Biochemist: A histidine in a loop, with methionines nearby, marks the site on our target, pseudoazurin. The binder is a 74-residue minibinder.

The target sequence is: MRIIAKGMAVAAVLAAFTGSAFAADFEVRMLNKGSEGVMVFEPAFVKVNPGDSVTFVPTDKGHNVETIKDMIPDGASAFKSKMNETYKVTFDVPGVYGVKCTPHVGMGMVAAVVVGDAPANVEKVKAVKLPKKARERLDAALAVALQ

The starting binder is: VRFSPAQRAAYRRIVRRFRRLSPAAKAREVKTMMRAFNREDGPSAEVREFMAKNGLTRDQLEYIMADLWSIVYQ

Here is the predicted structure of the unmutated complex.
């Protein structure tokens, strides 16, 4: 009788654990003014596992998200959302993904998505030419993300 | 970003003038300001003169531009 009750409790616990078959989803907000200044992705970086997703939310209107040229790992696809679009991306290819808001890159509106533990393209991402504020913000985000 | 009393007065004048523009003129002005900021060799002479005339730093103008952007896009 006690073994049967424990077996039912174990089955319920296992069902609860197996119920997390879904990949994790992380939210990144697009803001006119955030804690780090004007025209920001917040947070400025996320670290995810392959198969996880990020949802980019235009909390303030007038923003989009797109990959920065030469700032995605080999084998990954570039992406570009429409203005004001809530945009979900699933990340399968390990590496660093640099993203920008198209109209605001000159004001430093950039972020990093780091996929996996040992991204191979960090030095390539650091070498890409960007407007000064964008370069500074992206480098600061990567420094924290890659500790 | 902090503004002195004189800089706050300039900020209020800039926003007040902007709010009187037509919707189409508002959209054109913020896009023009974005292009002037995104110049490869830095802000245009017109932007630099505008900042000097109004006693504004780059960061203060960027803060104002974020407000103007909000007015256009909500």
């Amino acid at each position: 009788m006690r073994i049967i009750a424990k077996g039912m409790a174990v089955a319920a616990v296992l069902a609860a654990f197996t119920g997390s078959a879904f990949a994790a989803d992380f939210e990144v907000r697009m803001l006119n003014k955030g804690s780090e200044g004007v025209m920001v992705f917040e947070p400025a970086f996320v670290k995810v596992n392959p198969g996880d997703s990020v949802t980019f939310v235009p909390t303030d209107k007038g923003h989009n998200v797109e990959t920065i040229k030469d700032m995605i790992p080999d084998g990954a696809s570039a992406f570009k959302s429409k203005m004001n679009e809530t945009y979900k991306v699933t990340f399968d290819v390990p590496g660093v993904y640099g993203v920008k808001c198209t109209p605001h890159v000159g004001m430093g509106m950039v972020a990093a998505v780091v996929v996996g533990d040992a991204p191979a393209n960090v030095e390539k991402v650091k070498a890409v030419k960007l407007p000064k504020k964008a370069r500074e913000r992206l480098d600061a985000a990567l420094a924290v993300a890659l500790q | 970003v902090r503004f002195s009393p004189a800089q706050r007065a300039a900020y209020r004048r800039i926003v007040r003038r902007f709010r009187r523009l037509s919707p189409a003129a508002k959209a054109r002005e913020v896009k023009t300001m974005m292009r002037a900021f995104n110049r490869e060799d830095g802000p245009s002479a017109e932007v630099r003169e505008f900042m000097a005339k109004n006693g504004l730093t780059r960061d203060q103008l960027e803060y104002i531009m974020a407000d103007l952007w909000s007015i256009v896009y909500q």

What kind of evidence do we have?

Structural biologist: Every structure is computed, and every outcome comes from scoring the modelled interface, not from measurement.

Biochemist: The first step puts aspartate in place of Tyr63, in the binder's fourth helix. What happens?

Structural biologist: It is predicted to be tolerated, with no real gain. The tyrosine lies against the target's Lys33 and hydrogen-bonds to it, while aspartate forms a salt bridge instead. That seems an even trade, and the start remains the best design so far.

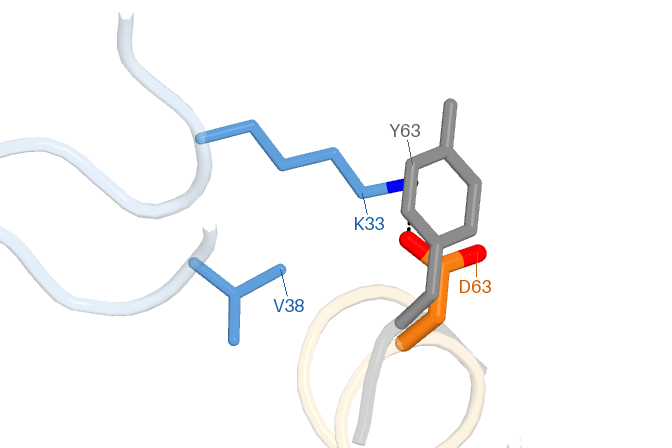
Aspartate in place of Tyr63 beside target Lys33 and Val38, with the old side chain gray, the new one orange and target residues blue. In every panel, a dashed line is a polar contact in that particular model; the text goes by what most predictions agree on, which may be fewer bonds.

Biochemist: In the same helix, what about glutamine in place of Asp67 and histidine in place of Trp69?

Structural biologist: That is expected to reduce affinity sharply. Asp67's salt bridge to target Lys33 dwindles to a glancing contact. Trp69 spreads over the target's Met39, Gly62, Pro103 and His104, and hydrogen-bonds to the Gly62 backbone. Histidine keeps that bond and adds one to His104, but no longer reaches Pro103. The lost charge and the smaller ring could both contribute.

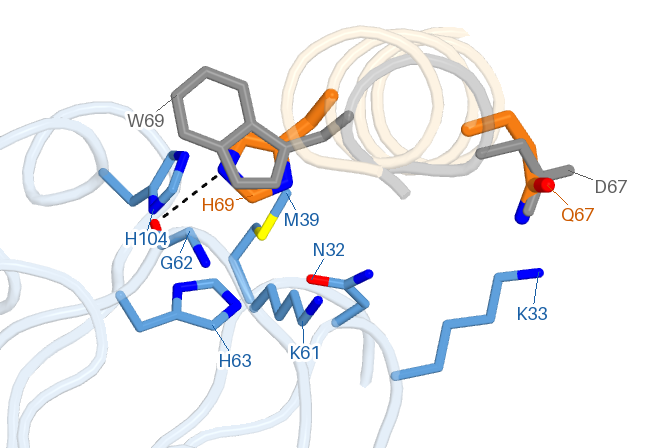
Histidine in place of Trp69 and glutamine in place of Asp67, with target Lys33, Met39, Gly62 and His104.

Biochemist: And tryptophan in place of Asp59, also in that helix, with leucine in place of Trp69?

Structural biologist: This is a far poorer predicted binder, with no reliable placement on the target. Asp59's salt bridge to target Lys133 becomes impossible, and leucine lacks tryptophan's broad ring and hydrogen-bond donor. Either loss might be responsible.

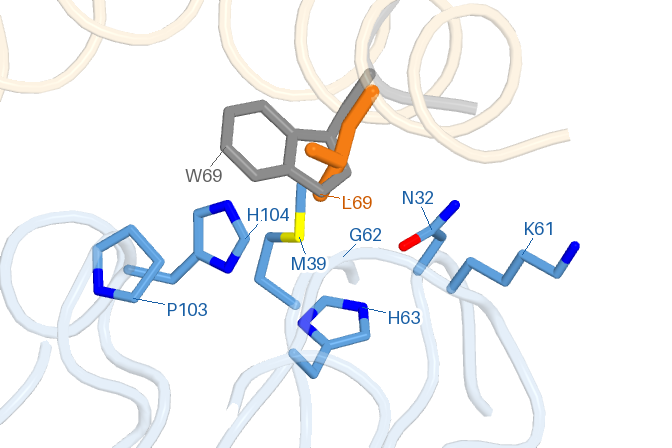
Leucine in place of Trp69, with target Met39, Gly62, Pro103 and His104.

Biochemist: Next in that helix come phenylalanine in place of Tyr63 and lysine in place of Ala66.

Structural biologist: Together they are predicted to be severely damaging, and the binding position becomes uncertain. Ala66 fits against the target's Lys33 and Val38, where a long, positive side chain might bring crowding and repulsion. Phenylalanine also lacks the hydroxyl for bonding to Lys33, so the effects cannot be separated.

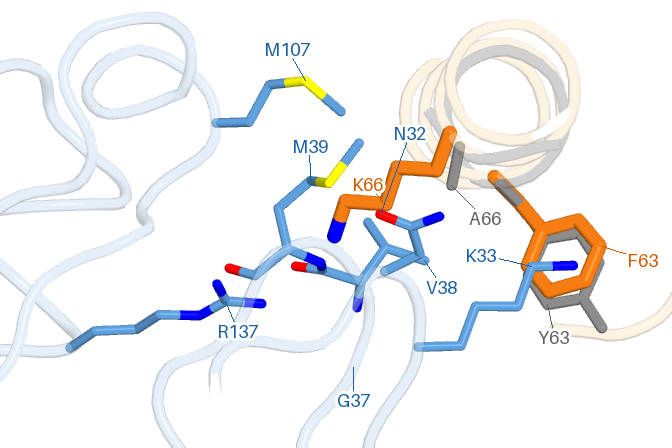
Lysine in place of Ala66 and phenylalanine in place of Tyr63, laid onto the earlier pose beside target Lys33, Val38 and Met39.

Biochemist: What does glutamine in place of Arg8 do, in the first helix?

Structural biologist: Predicted affinity is essentially unchanged. Neither side chain keeps in contact with the target, which probably explains it. The substitution is not carried forward.

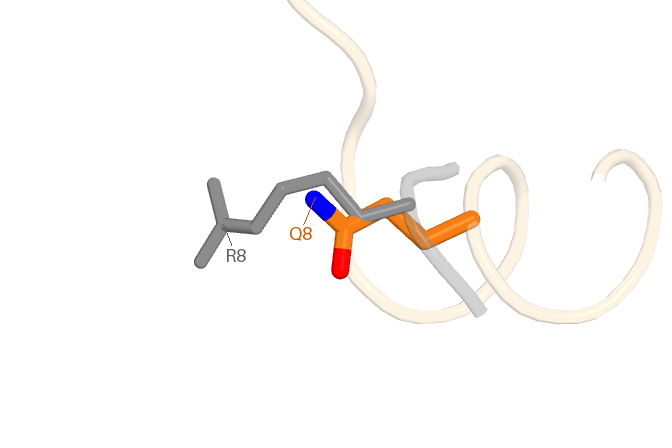
Glutamine in place of Arg8, with no target residue close enough to draw.

Biochemist: How about two loop positions, with phenylalanine in place of Asn38 and aspartate in place of Gln74?

Structural biologist: That design is inferior by the score. Asn38 hydrogen-bonds to the backbone of target Gly106, whereas phenylalanine can only rest against Gly106 and Met107. Aspartate gives up Gln74's contact with target Lys61. Elsewhere, the binder's Asp59 loses its bridge to Lys133, and its Glu62 and Met65 leave Met107. The new ring apparently does not make up for these losses.

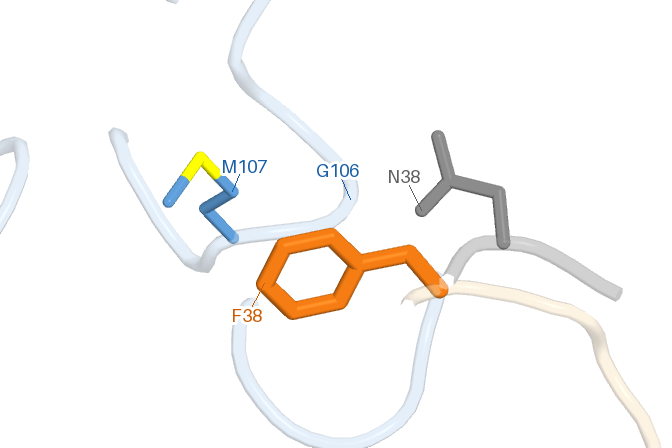
Phenylalanine in place of Asn38 near target Gly106 and Met107, with the old binder laid onto the new pose.

Biochemist: Back in the fourth helix, what of histidine in place of Tyr63?

Structural biologist: It comes out about level by the score and is not kept. Histidine lies against target Lys33 and Val38 without the tyrosine's hydrogen bond. Taken with the aspartate result, this suggests that the position accepts several ways of meeting Lys33.

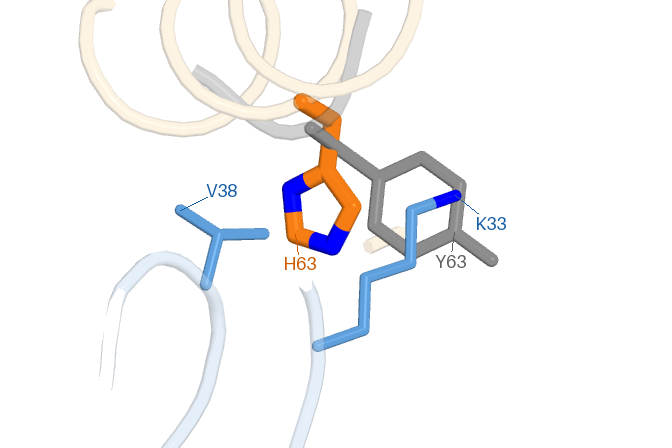
Histidine in place of Tyr63, with target Lys33 and Val38.

Biochemist: The next step has leucine in place of Asp59 and asparagine in place of Glu62, a helical turn apart.

Structural biologist: This is expected to be a weaker binder. Both acids form salt bridges with target Lys133, and Glu62 also leans on target Met107. Leucine makes no lasting contact, and asparagine only grazes the target's Val38 and Met107. The hydrogen bonds from binder Asn38 and Tyr63 go too, as does Met65's contact with Met107. The acids plausibly help hold the wider interface in position.

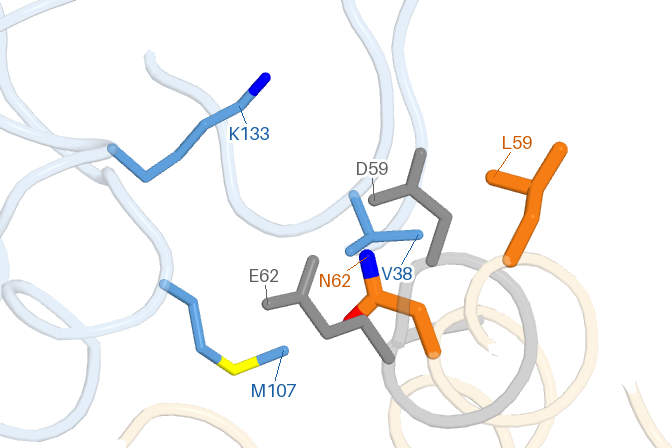
Asparagine in place of Glu62 and leucine in place of Asp59, with target Val38, Met107 and Lys133.

Biochemist: What about proline in place of Tyr63 and arginine in place of Tyr73, both in the fourth helix?

Structural biologist: They are expected to reduce affinity greatly, and no dependable complex emerges. Proline may distort the helix. Tyr73 covers the target's Lys61 and Gly62, so arginine would also put positive charge near a lysine. Either explanation is an inference.

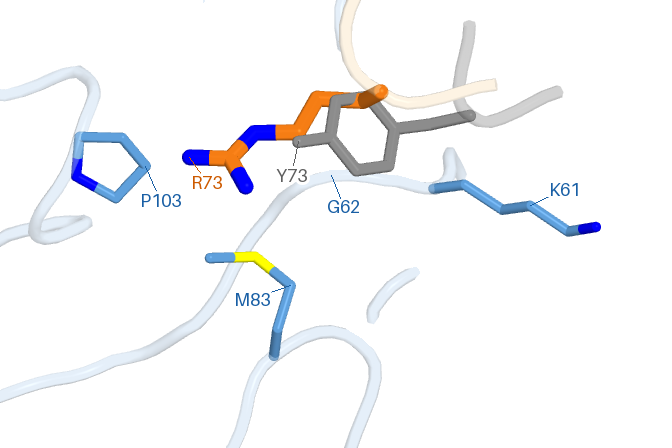
Arginine in place of Tyr73, with target Lys61, Gly62, Met83 and Pro103.

Biochemist: And glutamine in place of Ala66, with tyrosine in place of Gln74 at the chain's end?

Structural biologist: The pair is far inferior by the score, and the binder cannot be placed with confidence. Tyrosine may fit poorly where Gln74 meets target Lys61. As with lysine, enlarging Ala66 may crowd target Lys33 and Val38, though neither step changes that position alone.

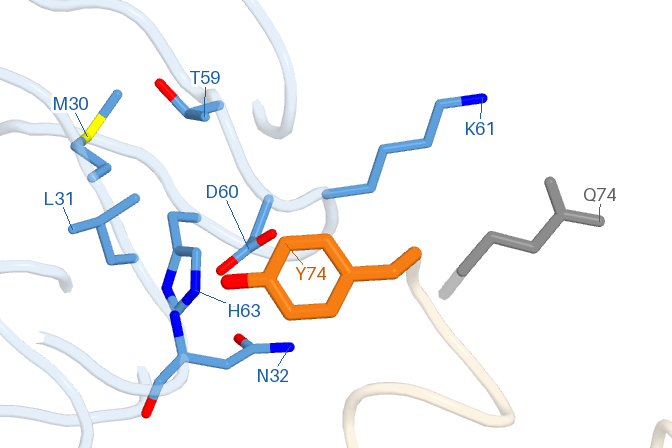
Tyrosine in place of Gln74, laid onto the earlier pose near target Asn32, Asp60 and Lys61.

Biochemist: In the second helix, what follows from arginine in place of Thr32 and glycine in place of Ala36?

Structural biologist: They are expected to enhance affinity greatly, and both carry forward in the best design so far. Neither position has a stable target contact before or after. Nearby, binder Phe37 now settles against target Gly106, while binder Met65 leaves Met107. A small adjustment of the helix is possible, but the contacts explain neither the size of the gain nor which substitution supplies it.

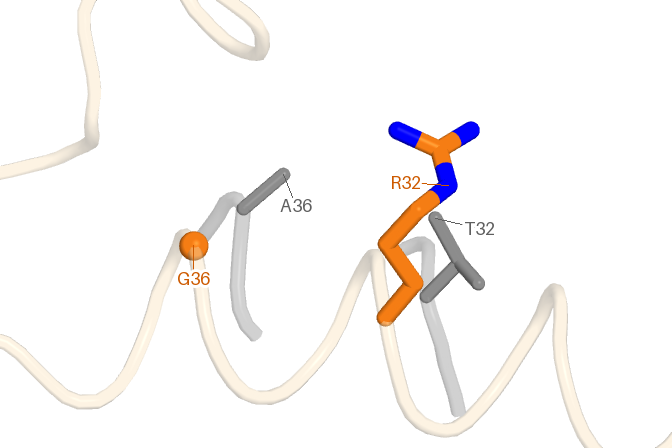
Arginine in place of Thr32 and glycine in place of Ala36, with no target residue close enough to draw.

Biochemist: On that background, what about tryptophan in place of Met34, in the same helix?

Structural biologist: It is predicted to be highly damaging, leaving no trustworthy binding arrangement. Met34 nestles against the target's His104 and Met107. A slender, flexible, nonpolar chain probably suits that spot where a bulky, rigid ring does not. Here the loss belongs to a single substitution.

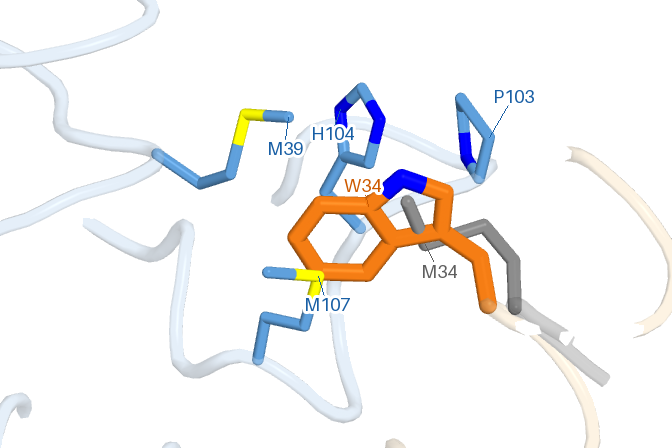
Tryptophan in place of Met34, laid onto the earlier pose with target Met39, Pro103, His104 and Met107.

Biochemist: And arginine in place of Met34 with glutamate in place of Tyr73?

Structural biologist: A much weaker binder is expected, again without a settled position. Arginine would bring charge to the patch at target His104 and Met107, and glutamate removes the ring lying over target Lys61 and Gly62. Any attraction between glutamate and that lysine seems insufficient to compensate.

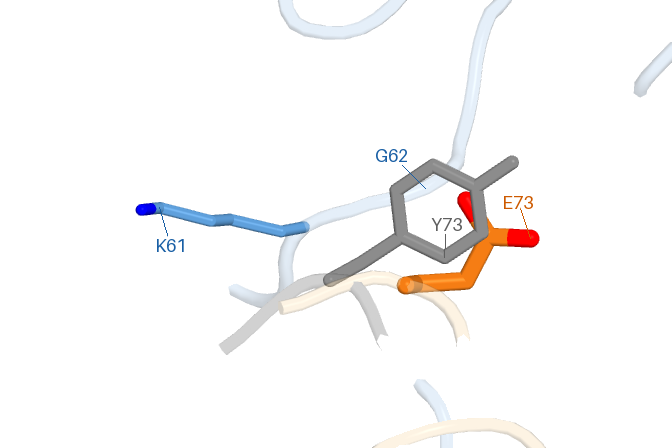
Glutamate in place of Tyr73, with target Lys61 and Gly62.

Biochemist: Then we have aspartate in place of Pro23, in the second helix, and glutamate in place of Ala52, in the third.

Structural biologist: These are predicted to be tolerated, without benefit. Neither position engages the target steadily in either form, and the best design so far stays as it is.

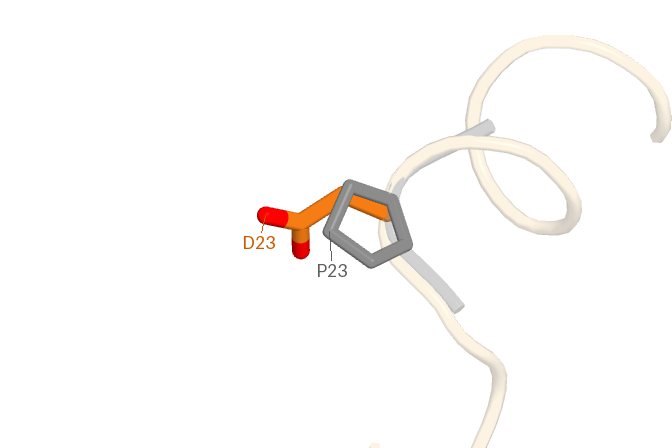
Aspartate in place of Pro23, with no target residue close enough to draw.

Biochemist: What comes of glutamine in place of Met34 and serine in place of Trp69?

Structural biologist: That gives a much poorer predicted binder. Glutamine keeps contact with target Met107 but loses His104. Serine hydrogen-bonds to His104 but gives up all the tryptophan's packing. The binder shifts, bringing its Glu62, Ala66 and Tyr73 against the target's Val38, Met39 and Pro103, respectively. Meanwhile its Phe37 leaves Gly106 and Met107, and its Asn38 loses a hydrogen bond to the Pro103 backbone. The scattered new contacts seem a poor replacement for the nonpolar core.

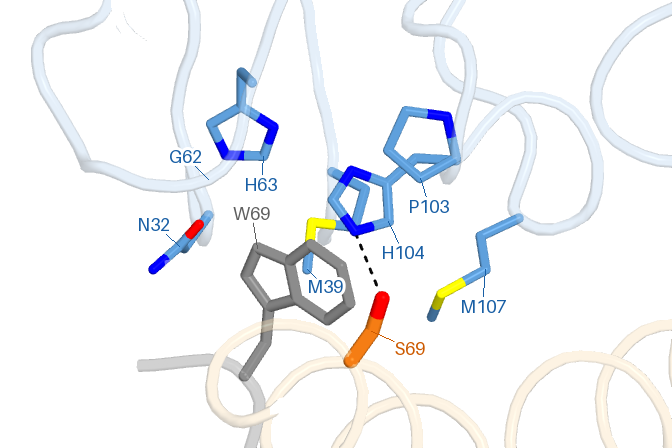
Serine in place of Trp69, with target Met39, Gly62, Pro103 and His104.

Biochemist: What about leucine in place of Glu40, in the loop after the second helix?

Structural biologist: That substitution is predicted to be advantageous, and it is kept. Glutamate only brushes the target's stretch from Lys129 to Lys132, whereas leucine sits against Lys129, Leu130 and Pro131. Although lysines might suggest an acidic partner, their hydrocarbon stems and the neighboring leucine and proline offer a nonpolar surface, which probably suits leucine better.

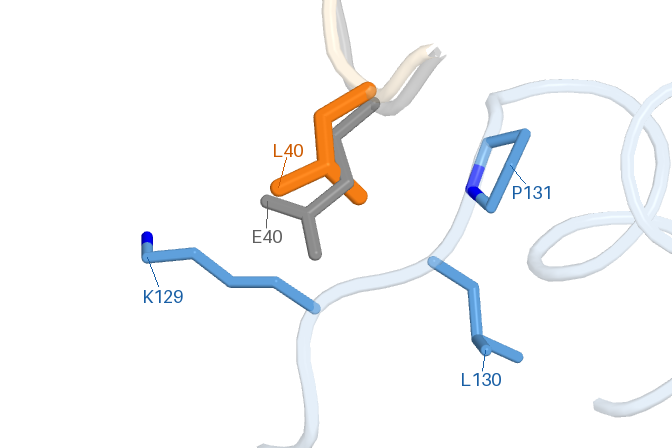
Leucine in place of Glu40, with target Lys129, Leu130 and Pro131.

Biochemist: Which design is best overall?

Structural biologist: The one with arginine in place of Thr32, glycine in place of Ala36 and leucine in place of Glu40. It is far superior to the start by the score, and its interface is confidently predicted.

Its sequence is: VRFSPAQRAAYRRIVRRFRRLSPAAKAREVKRMMRGFNRLDGPSAEVREFMAKNGLTRDQLEYIMADLWSIVYQ

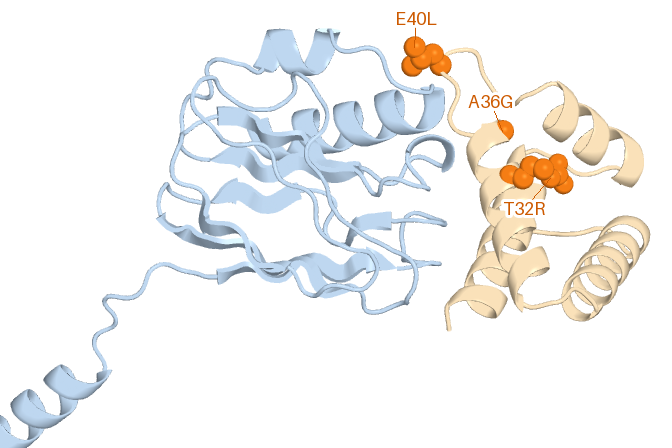
The whole final complex, with the target pale blue, the binder pale orange and the side chains that differ from the start as orange spheres.

Biochemist: So what does this target want from a binder?

Structural biologist: The predictions favor a nonpolar core around the target's His104: a flexible methionine at binder position 34, reaching Met107, and a broad tryptophan at 69, hydrogen-bonded to the Gly62 backbone. The binder's aromatic Phe37 and Tyr73 extend that surface, and its Leu40 adds nonpolar contact around target Pro131.

Around the core, they favor acids at binder positions 59 and 62 facing Lys133 and at 67 facing Lys33. The binder's Asn38 and Arg58 supply hydrogen bonds to the target backbone. Arg32 and Gly36 are favored as a pair, for unclear reasons, while position 63 accepts tyrosine, histidine or aspartate.

The clearest thing to avoid is tryptophan at 34. With less certainty, because the substitutions come in pairs, the predictions also disfavor making Met34 polar, shrinking Trp69, enlarging Ala66, charging position 73, removing the salt-bridging acids or putting proline in the fourth helix.